A binder for this site on a bacterial glutaredoxin has to cover exposed leucine and proline side chains while accommodating the charged groups and backbone carbonyls around them. Burying nonpolar surface is generally favorable, but a polar group that loses its water needs a new partner. The binder here is a nanobody (VHH). All structures and outcomes are computed rather than measured, so every effect on binding is a prediction.

The target sequence is: MRQAEVVVYLSRSCFYCIRAKHLLHNKGVSYASIIVDSDPALWDEMEARSGRSTVPQIFIDKHPIGGFSDMAELDRQGLLNPLLFPTTD

The starting nanobody is: QVQLQESGGGLVQAGGSLRLSCAASGNGYSIIYMGWYRQAPGKERELVAGILSDGSTRYADSVKGRFTISRDNAKNTVYLQMNSLKPEDTAVYYCAVVAISTGVVRPPKGYWGQGTQVTVSS

Structure prediction before any mutation:
């Protein structure tokens, strides 16, 4: 089973960042963290890629998924897993 | 908004074939995932087959070798060719898509069709 590339922009002590990490952990997904704390260049990068100035911002195979609430809604609809796991073994 | 139009369901004898189609319409969106799901009475909805915009496919074990998913990107249409049908394949089949905005960066949205009945008689 191939896992998609998952990247999360986040900050320390961010409630929704913790929730996003928990959701991905429960799926058994590995992800790269980009910690934006005290780094204006990383905030600018996140905003340019996502169109949003808030954390977290999740990317799956470079597609901007949005924040925790957006990812959770896809999951509630049953449509997050096919993005996270594009192929079956 | 994305609108989904499913077609191709019906009644068929075991061993027969059907081809389901789902056309996604709407401006300003790119479809990054299209899939077919099914739900039989008293059972949970389950994945049948899915296809990503890069052509990657996935299938439920119960349909591998019998069903083939494909897409026509120009028409934003996904197809499910169902061969060697069995009574166990009887269900309402639903199309689902995940769409992302092409103009303004926005979170993707998921959409579900209303379903098409497939009935396989012995």
């Amino acid at each position: 089973m191939r896992q998609a590339e998952v990247v999360v922009y986040l900050s320390r002590s961010c409630f929704y960042c913790i929730r996003a990490k928990h959701l991905l952990h429960n799926k058994g997904v590995s992800y790269a963290s980009i910690i934006v704390d005290s780094d204006p260049a990383l905030w600018d990068e996140m905003e340019a890629r996502s169109g949003r100035s808030t954390v977290p911002q999740i990317f799956i195979d470079k597609h901007p998924i949005g924040g925790f609430s957006d990812m959770a809604e896809l999951d509630r609809q049953g449509l997050l897993n096919p993005l996270l796991f594009p192929t079956t073994d | 908004q994305v609108q989904l139009q499913e077609s191709g369901g019906g009644l068929v004898q075991a061993g027969g074939s059907l081809r389901l189609s789902c056309a996604a319409s709407g401006n300003g969106y790119s479809i990054i995932y299209m899939g077919w799901y099914r739900q039989a009475p008293g059972k949970e909805r389950e994945l049948v087959a899915g296809i990503l915009s890069d052509g990657s496919t996935r299938y439920a074990d119960s349909v591998k070798g019998r069903f083939t998913i494909s897409r026509d990107n120009a028409k934003n249409t996904v197809y499910l060719q169902m061969n060697s049908l069995k009574p166990e394949d009887t269900a309402v089949y639903y199309c689902a898509v995940v769409a992302i905005s092409t103009g303004v960066v926005r979170p993707p949205k998921g959409y579900w069709g209303q379903g098409t009945q497939v009935t396989v008689s012995s």

Numbering runs sequentially along each chain and follows no antibody scheme. In the starting model, the binder's CDR1 sets Ile32 against target His63 and Leu83, and Tyr33 against Pro82. CDR2 reaches the target's C-terminal tail and Arg2, while CDR3 lies across the Pro64 to Gly66 strand and its surroundings. Binder Tyr37, Val98 and Trp112 gather around target Leu79. Each variant is compared with the reference, the best design so far, which is initially this starting sequence.

The substitutions Y33R and I100F together are predicted to weaken binding greatly. In the reference, binder Tyr33 rests on target Pro82, and Ile100 in CDR3 on target Pro64. The variant cannot be placed reliably, so its contacts are unknown. A charge beside one proline or a bulky ring beside the other could be responsible, and neither is kept.

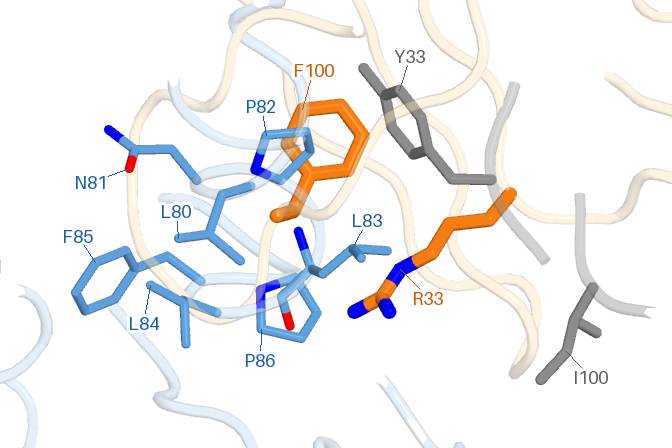
Y33R and I100F are laid onto the earlier pose near target Pro82 and Leu83, with old side chains gray, new ones orange and target residues blue. Throughout, dashed lines are the polar contacts of just the one model drawn; the description keeps to bonds found in a majority of the models.

Predicted affinity after L52I is improved. This CDR2 residue lies against target Pro86 as either isomer, and binder Arg58 gains a hydrogen bond to the backbone of target Asn81. Branching closer to the backbone may seat the loop better while preserving the nonpolar contact. The variant becomes the reference.

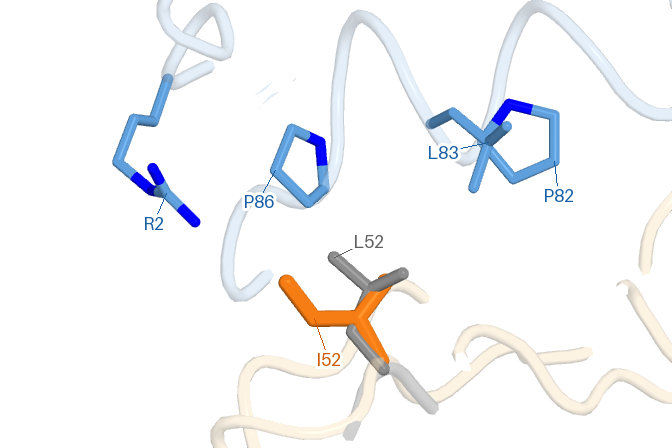
L52I is shown with target Arg2, Pro82, Leu83 and Pro86.

With V105P and P108A in CDR3, the nanobody is likely a better binder than the reference, according to the prediction. Pro105 keeps the valine's contact with target Ser50 but gives up Pro64. Ala108 still lies against target Ile65 and now also forms a backbone-to-backbone hydrogen bond with it, plausibly because alanine has the amide hydrogen that proline lacks. Elsewhere, binder Tyr33 and Val98 reach target Leu83, and Tyr37 bonds to the backbone of target Gly78. The credit cannot be divided between the substitutions, and both are carried forward.

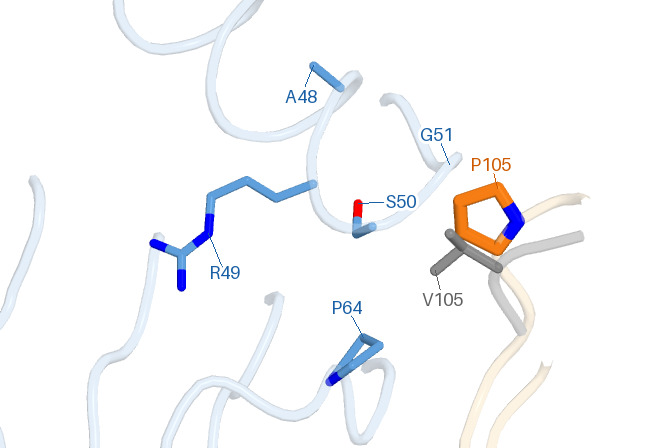
V105P is shown with target Ser50, Gly51 and Pro64.

If the binder acquires D54N and T57L in CDR2, the complex is expected to be much less stable. The salt bridge from Asp54 to target Arg2 gives way to a hydrogen bond from Asn54 to the backbone of target Pro82. Leu57 loses the threonine's faint contact with the target's tail, and the nanobody adopts a different pose. Either the lost charge or a disturbed loop could underlie this, and the reference stays.

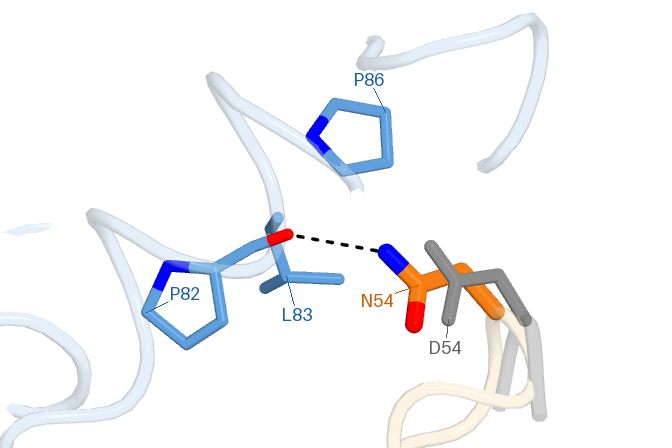
D54N is shown near target Pro82, Leu83 and Pro86, with the old binder laid onto the new pose.

When Y33Q and S56N are introduced, predicted binding declines sharply. Binder Tyr33 covers target Pro82 and Leu83, while Ser56 in CDR2 only grazes Arg2 and the tail. Neither replacement holds a lasting contact, and the pose shifts. Losing the aromatic surface seems the likelier cause, although the pair does not isolate it. Both are dropped.

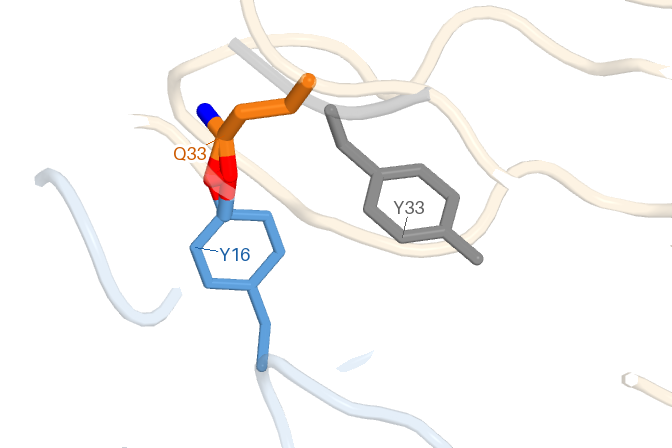
Y33Q is shown with target Tyr16, with the old binder laid onto the new pose.

I52N is predicted to leave binding about unchanged. Asparagine keeps the isoleucine's contact with target Pro86 and adds a hydrogen bond to the Pro82 backbone, while CDR3 gains and loses contacts elsewhere. The new bond may offset the cost of placing a polar group here. The reference retains Ile52.

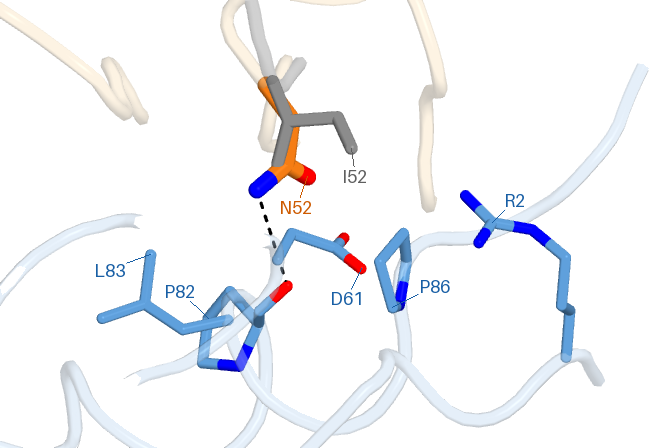
I52N is shown with target Arg2, Asp61, Pro82, Leu83 and Pro86.

Computed affinity after R58K is essentially the same. In CDR2, Arg58 bonds to the backbones of target Asn81 and Phe85 and lies along Pro82 and the tail, whereas lysine touches only Thr88. The salt bridge between binder Asp54 and target Arg2 also disappears, while binder Trp112 gains a bond to the backbone of target Gln77. The arginine's network thus appears less important than it looks, as does the salt bridge. Arg58 stays in the reference.

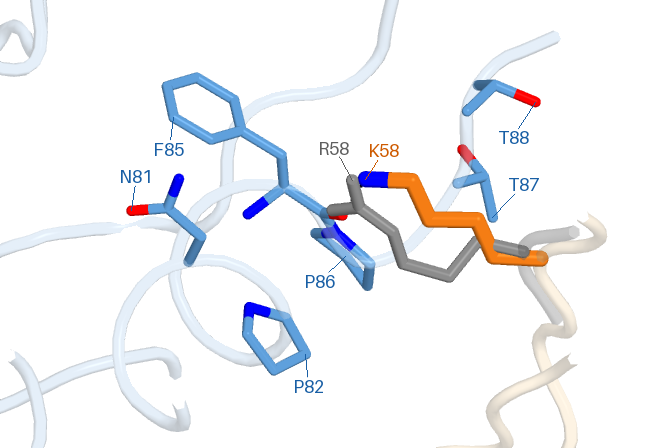
R58K is shown with target Asn81, Pro82 and Phe85 through Thr88.

Y33K alone is predicted to make a far poorer binder than the reference. Lysine still touches target Pro82 and Leu83, but binder Ile52 loses target Pro86, and the links from Tyr37 to target Gly78 and from Asp54 to target Arg2 break. A flexible, charged chain is probably a poor substitute for a broad ring on this nonpolar patch. Here the loss can be assigned to position 33, and tyrosine is retained.

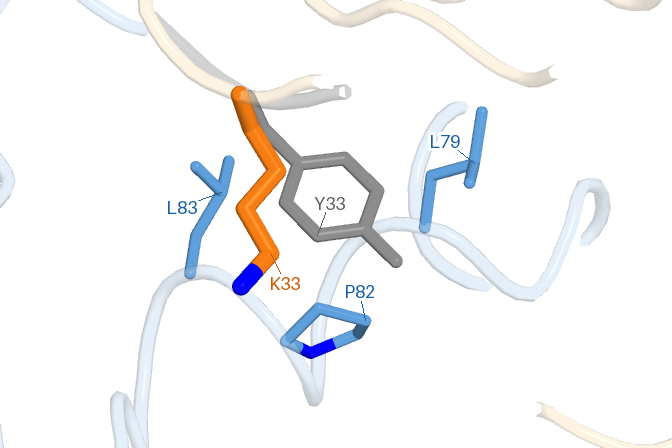
Y33K is shown with target Leu79, Pro82 and Leu83.

With Y59L and I100V, the modelled complex is about as stable as before. Tyr59 in CDR2 only brushes target Thr88, and leucine makes no persistent contact. Binder Ile100 rests on target His63 in this reference, while the shorter valine just skims His63 and Pro64. These contacts seem peripheral enough to tolerate trimming, but neither substitution is adopted.

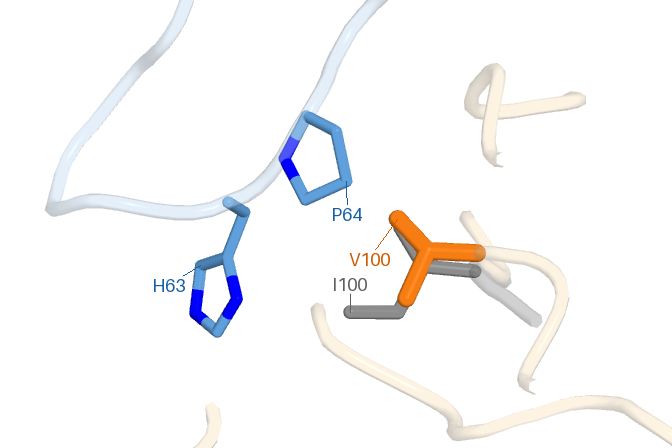
I100V is shown with target His63 and Pro64.

When I32F is introduced into CDR1, predicted binding holds steady. Phenylalanine keeps the contacts with target His63 and Leu83 and extends to Ile60. However, binder Asp54 now sits near the like charge of target Asp61, and Tyr37 loses its bond to target Gly78. Gains and losses may cancel, and Ile32 remains.

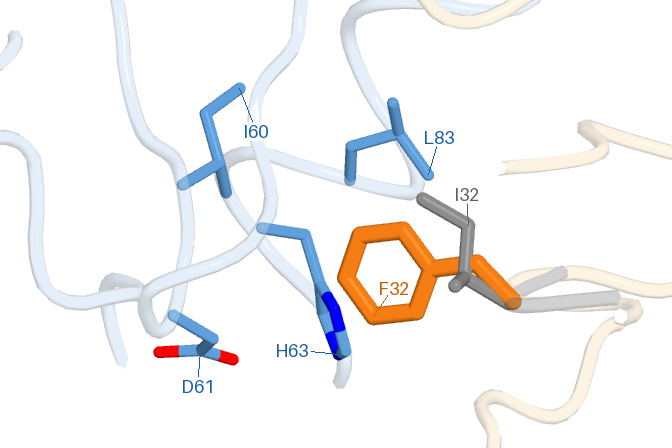
I32F is shown with target Ile60, Asp61, His63 and Leu83.

Y33H with S56F is predicted to weaken binding substantially. The smaller, more polar histidine keeps target Pro82 but loses Leu83. Phe56 settles on target Thr87 and Thr88, where serine hardly engages the tail, while binder Arg58 loses Pro86 and Thr87 and the Asp54 salt bridge opens. Poorer coverage of Leu83 and competition for the tail are both plausible causes. The pair is discarded.

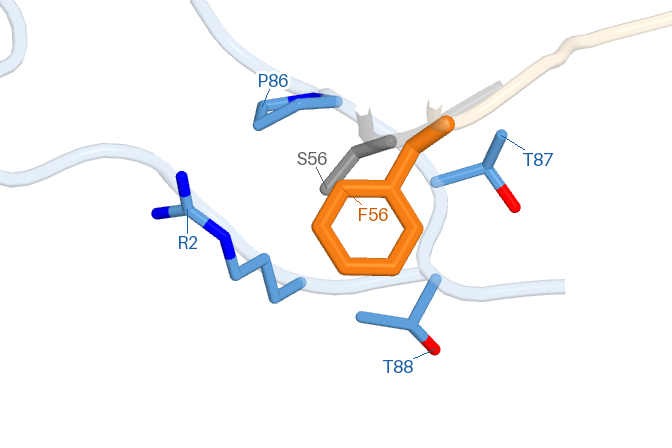
S56F is shown with target Arg2, Pro86, Thr87 and Thr88.

Predicted affinity after V98I and A108W is greatly reduced. In the reference CDR3, Val98 nestles among target Leu74, Leu79 and Leu83, and Ala108 sits close against target Ile65. The variant yields no trustworthy pose. Both substitutions add bulk, so crowding is a reasonable guess, though no contacts confirm it. The reference is unchanged.

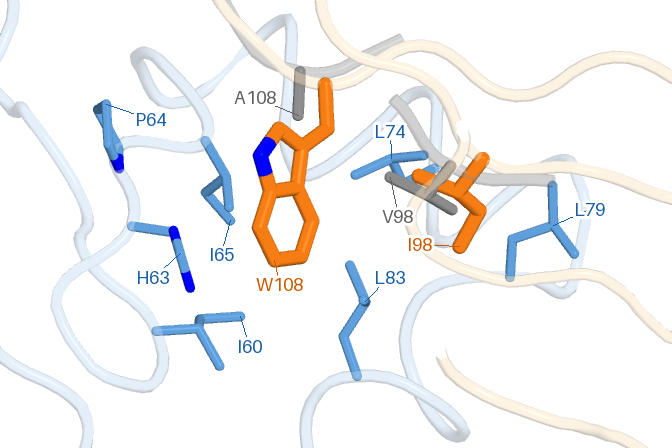
A108W and V98I are shown with target residues including Ile65, Leu74, Leu79 and Leu83.

G103R and R106G in CDR3 likely give a better binder, by prediction. Position 103 has no stable target contact as either residue, and position 106 only grazes target Ser50 and Pro64 before and after. Elsewhere, binder Tyr33 gains target Leu79 and Trp112 bonds to target Gln77, while Ile100 loses target His63 and Pro107 loses target Gly66. The local contacts do not explain the gain, which may reflect a change in the loop's preferred shape. Both substitutions enter the reference.

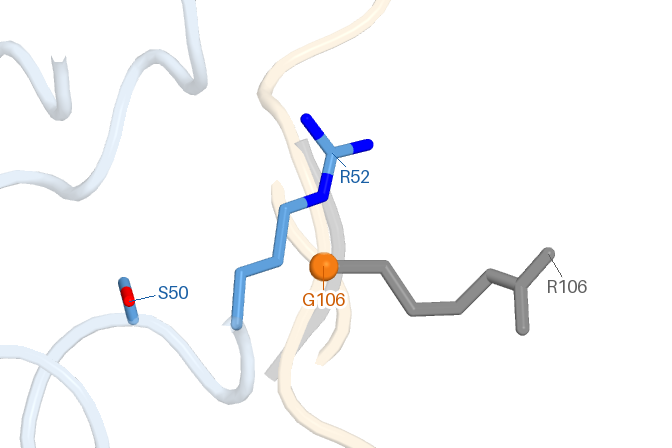
R106G is shown with target Ser50 and Arg52.

Should the binder acquire Y33I and I100G, the complex is expected to be far less stable. Ile33 keeps target Pro82 and Leu83 but lacks the tyrosine's contact with Leu79. Gly100 gives up target Pro64 and may loosen CDR3, and binder Arg58 loses target Pro82 and Pro86. Each substitution removes nonpolar surface, so either could contribute, and neither is kept.

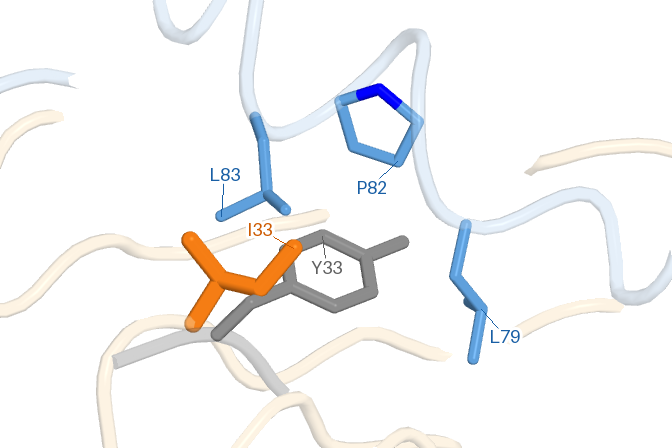
Y33I is shown with target Leu79, Pro82 and Leu83.

When I32S and R58I are introduced, computed binding declines steeply. Ser32 retains target His63 but loses Leu83. Ile58 touches only target Thr88, forfeiting the arginine's wider packing and its bond to the Phe85 backbone. Lysine at 58 is similarly limited without a penalty, which casts suspicion on Ser32, although isoleucine also removes a charge that lysine preserves. The reference stands.

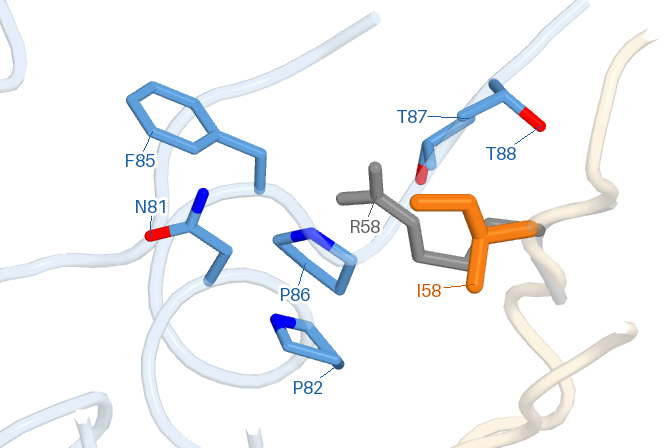
R58I is shown with target Asn81, Pro82 and Phe85 through Thr88.

A108G with G110K is predicted to weaken binding severely. In the reference CDR3, Ala108 pairs its backbone with target Pro64 and Ile65, and Gly110 lightly touches target Leu74, Gln77 and Leu79. No dependable pose emerges for the variant. Glycine at 108 may make the paired segment too flexible, or lysine at 110 may push bulk and charge against the leucines. Neither is carried forward.

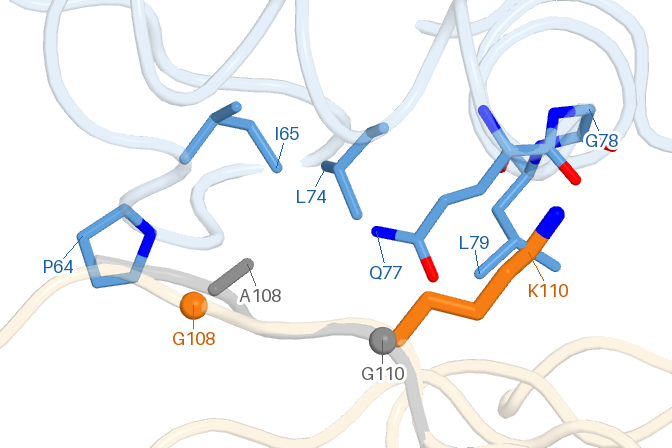
A108G and G110K are laid onto the earlier pose near target Pro64, Ile65, Leu74, Gln77 and Leu79.

The best design overall carries L52I, G103R, V105P, R106G and P108A. It is predicted to bind far better than the start, with a confidently modelled interface.

Its sequence is: QVQLQESGGGLVQAGGSLRLSCAASGNGYSIIYMGWYRQAPGKERELVAGIISDGSTRYADSVKGRFTISRDNAKNTVYLQMNSLKPEDTAVYYCAVVAISTRVPGPAKGYWGQGTQVTVSS

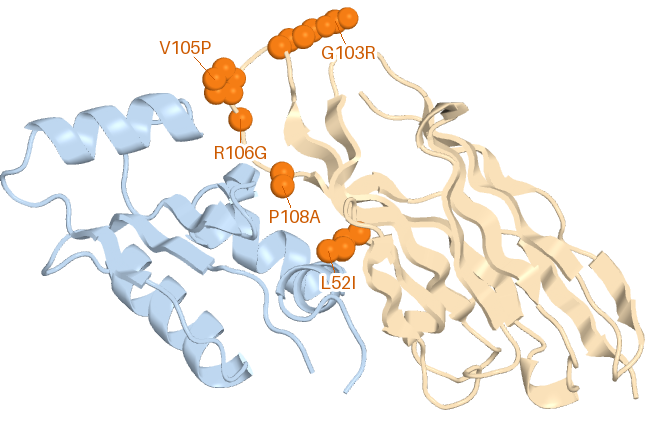
The whole final complex is shown with the target pale blue, the binder pale orange and side chains that differ from the start as orange spheres.

The predictions favor a binder that covers target Leu74, Leu79, Pro82 and Leu83 with well-fitted nonpolar side chains. Tyrosine at binder position 33 has the strongest support: every variant replacing it fares far worse, although only lysine is tested alone. Around it, the favored design has a hydrophobic residue at 32, where isoleucine and phenylalanine both serve, a compact Val98, and framework Tyr37 and Trp112 against target Leu79. Along the target's Pro64 and Ile65, the models favor a small residue able to pair its backbone, as Ala108 does when introduced with Pro105, and an aliphatic side chain at 100. Arg103 and Gly106 help as a pair, for uncertain reasons.

CDR2 allows some latitude in the predictions, with isoleucine or asparagine at 52 and arginine or lysine at 58. Beyond replacing Tyr33, the changes to avoid are known only from paired substitutions: enlarging 98 and 108, combining Gly108 with Lys110, combining Ser32 with Ile58, and combining Asn54 with Leu57.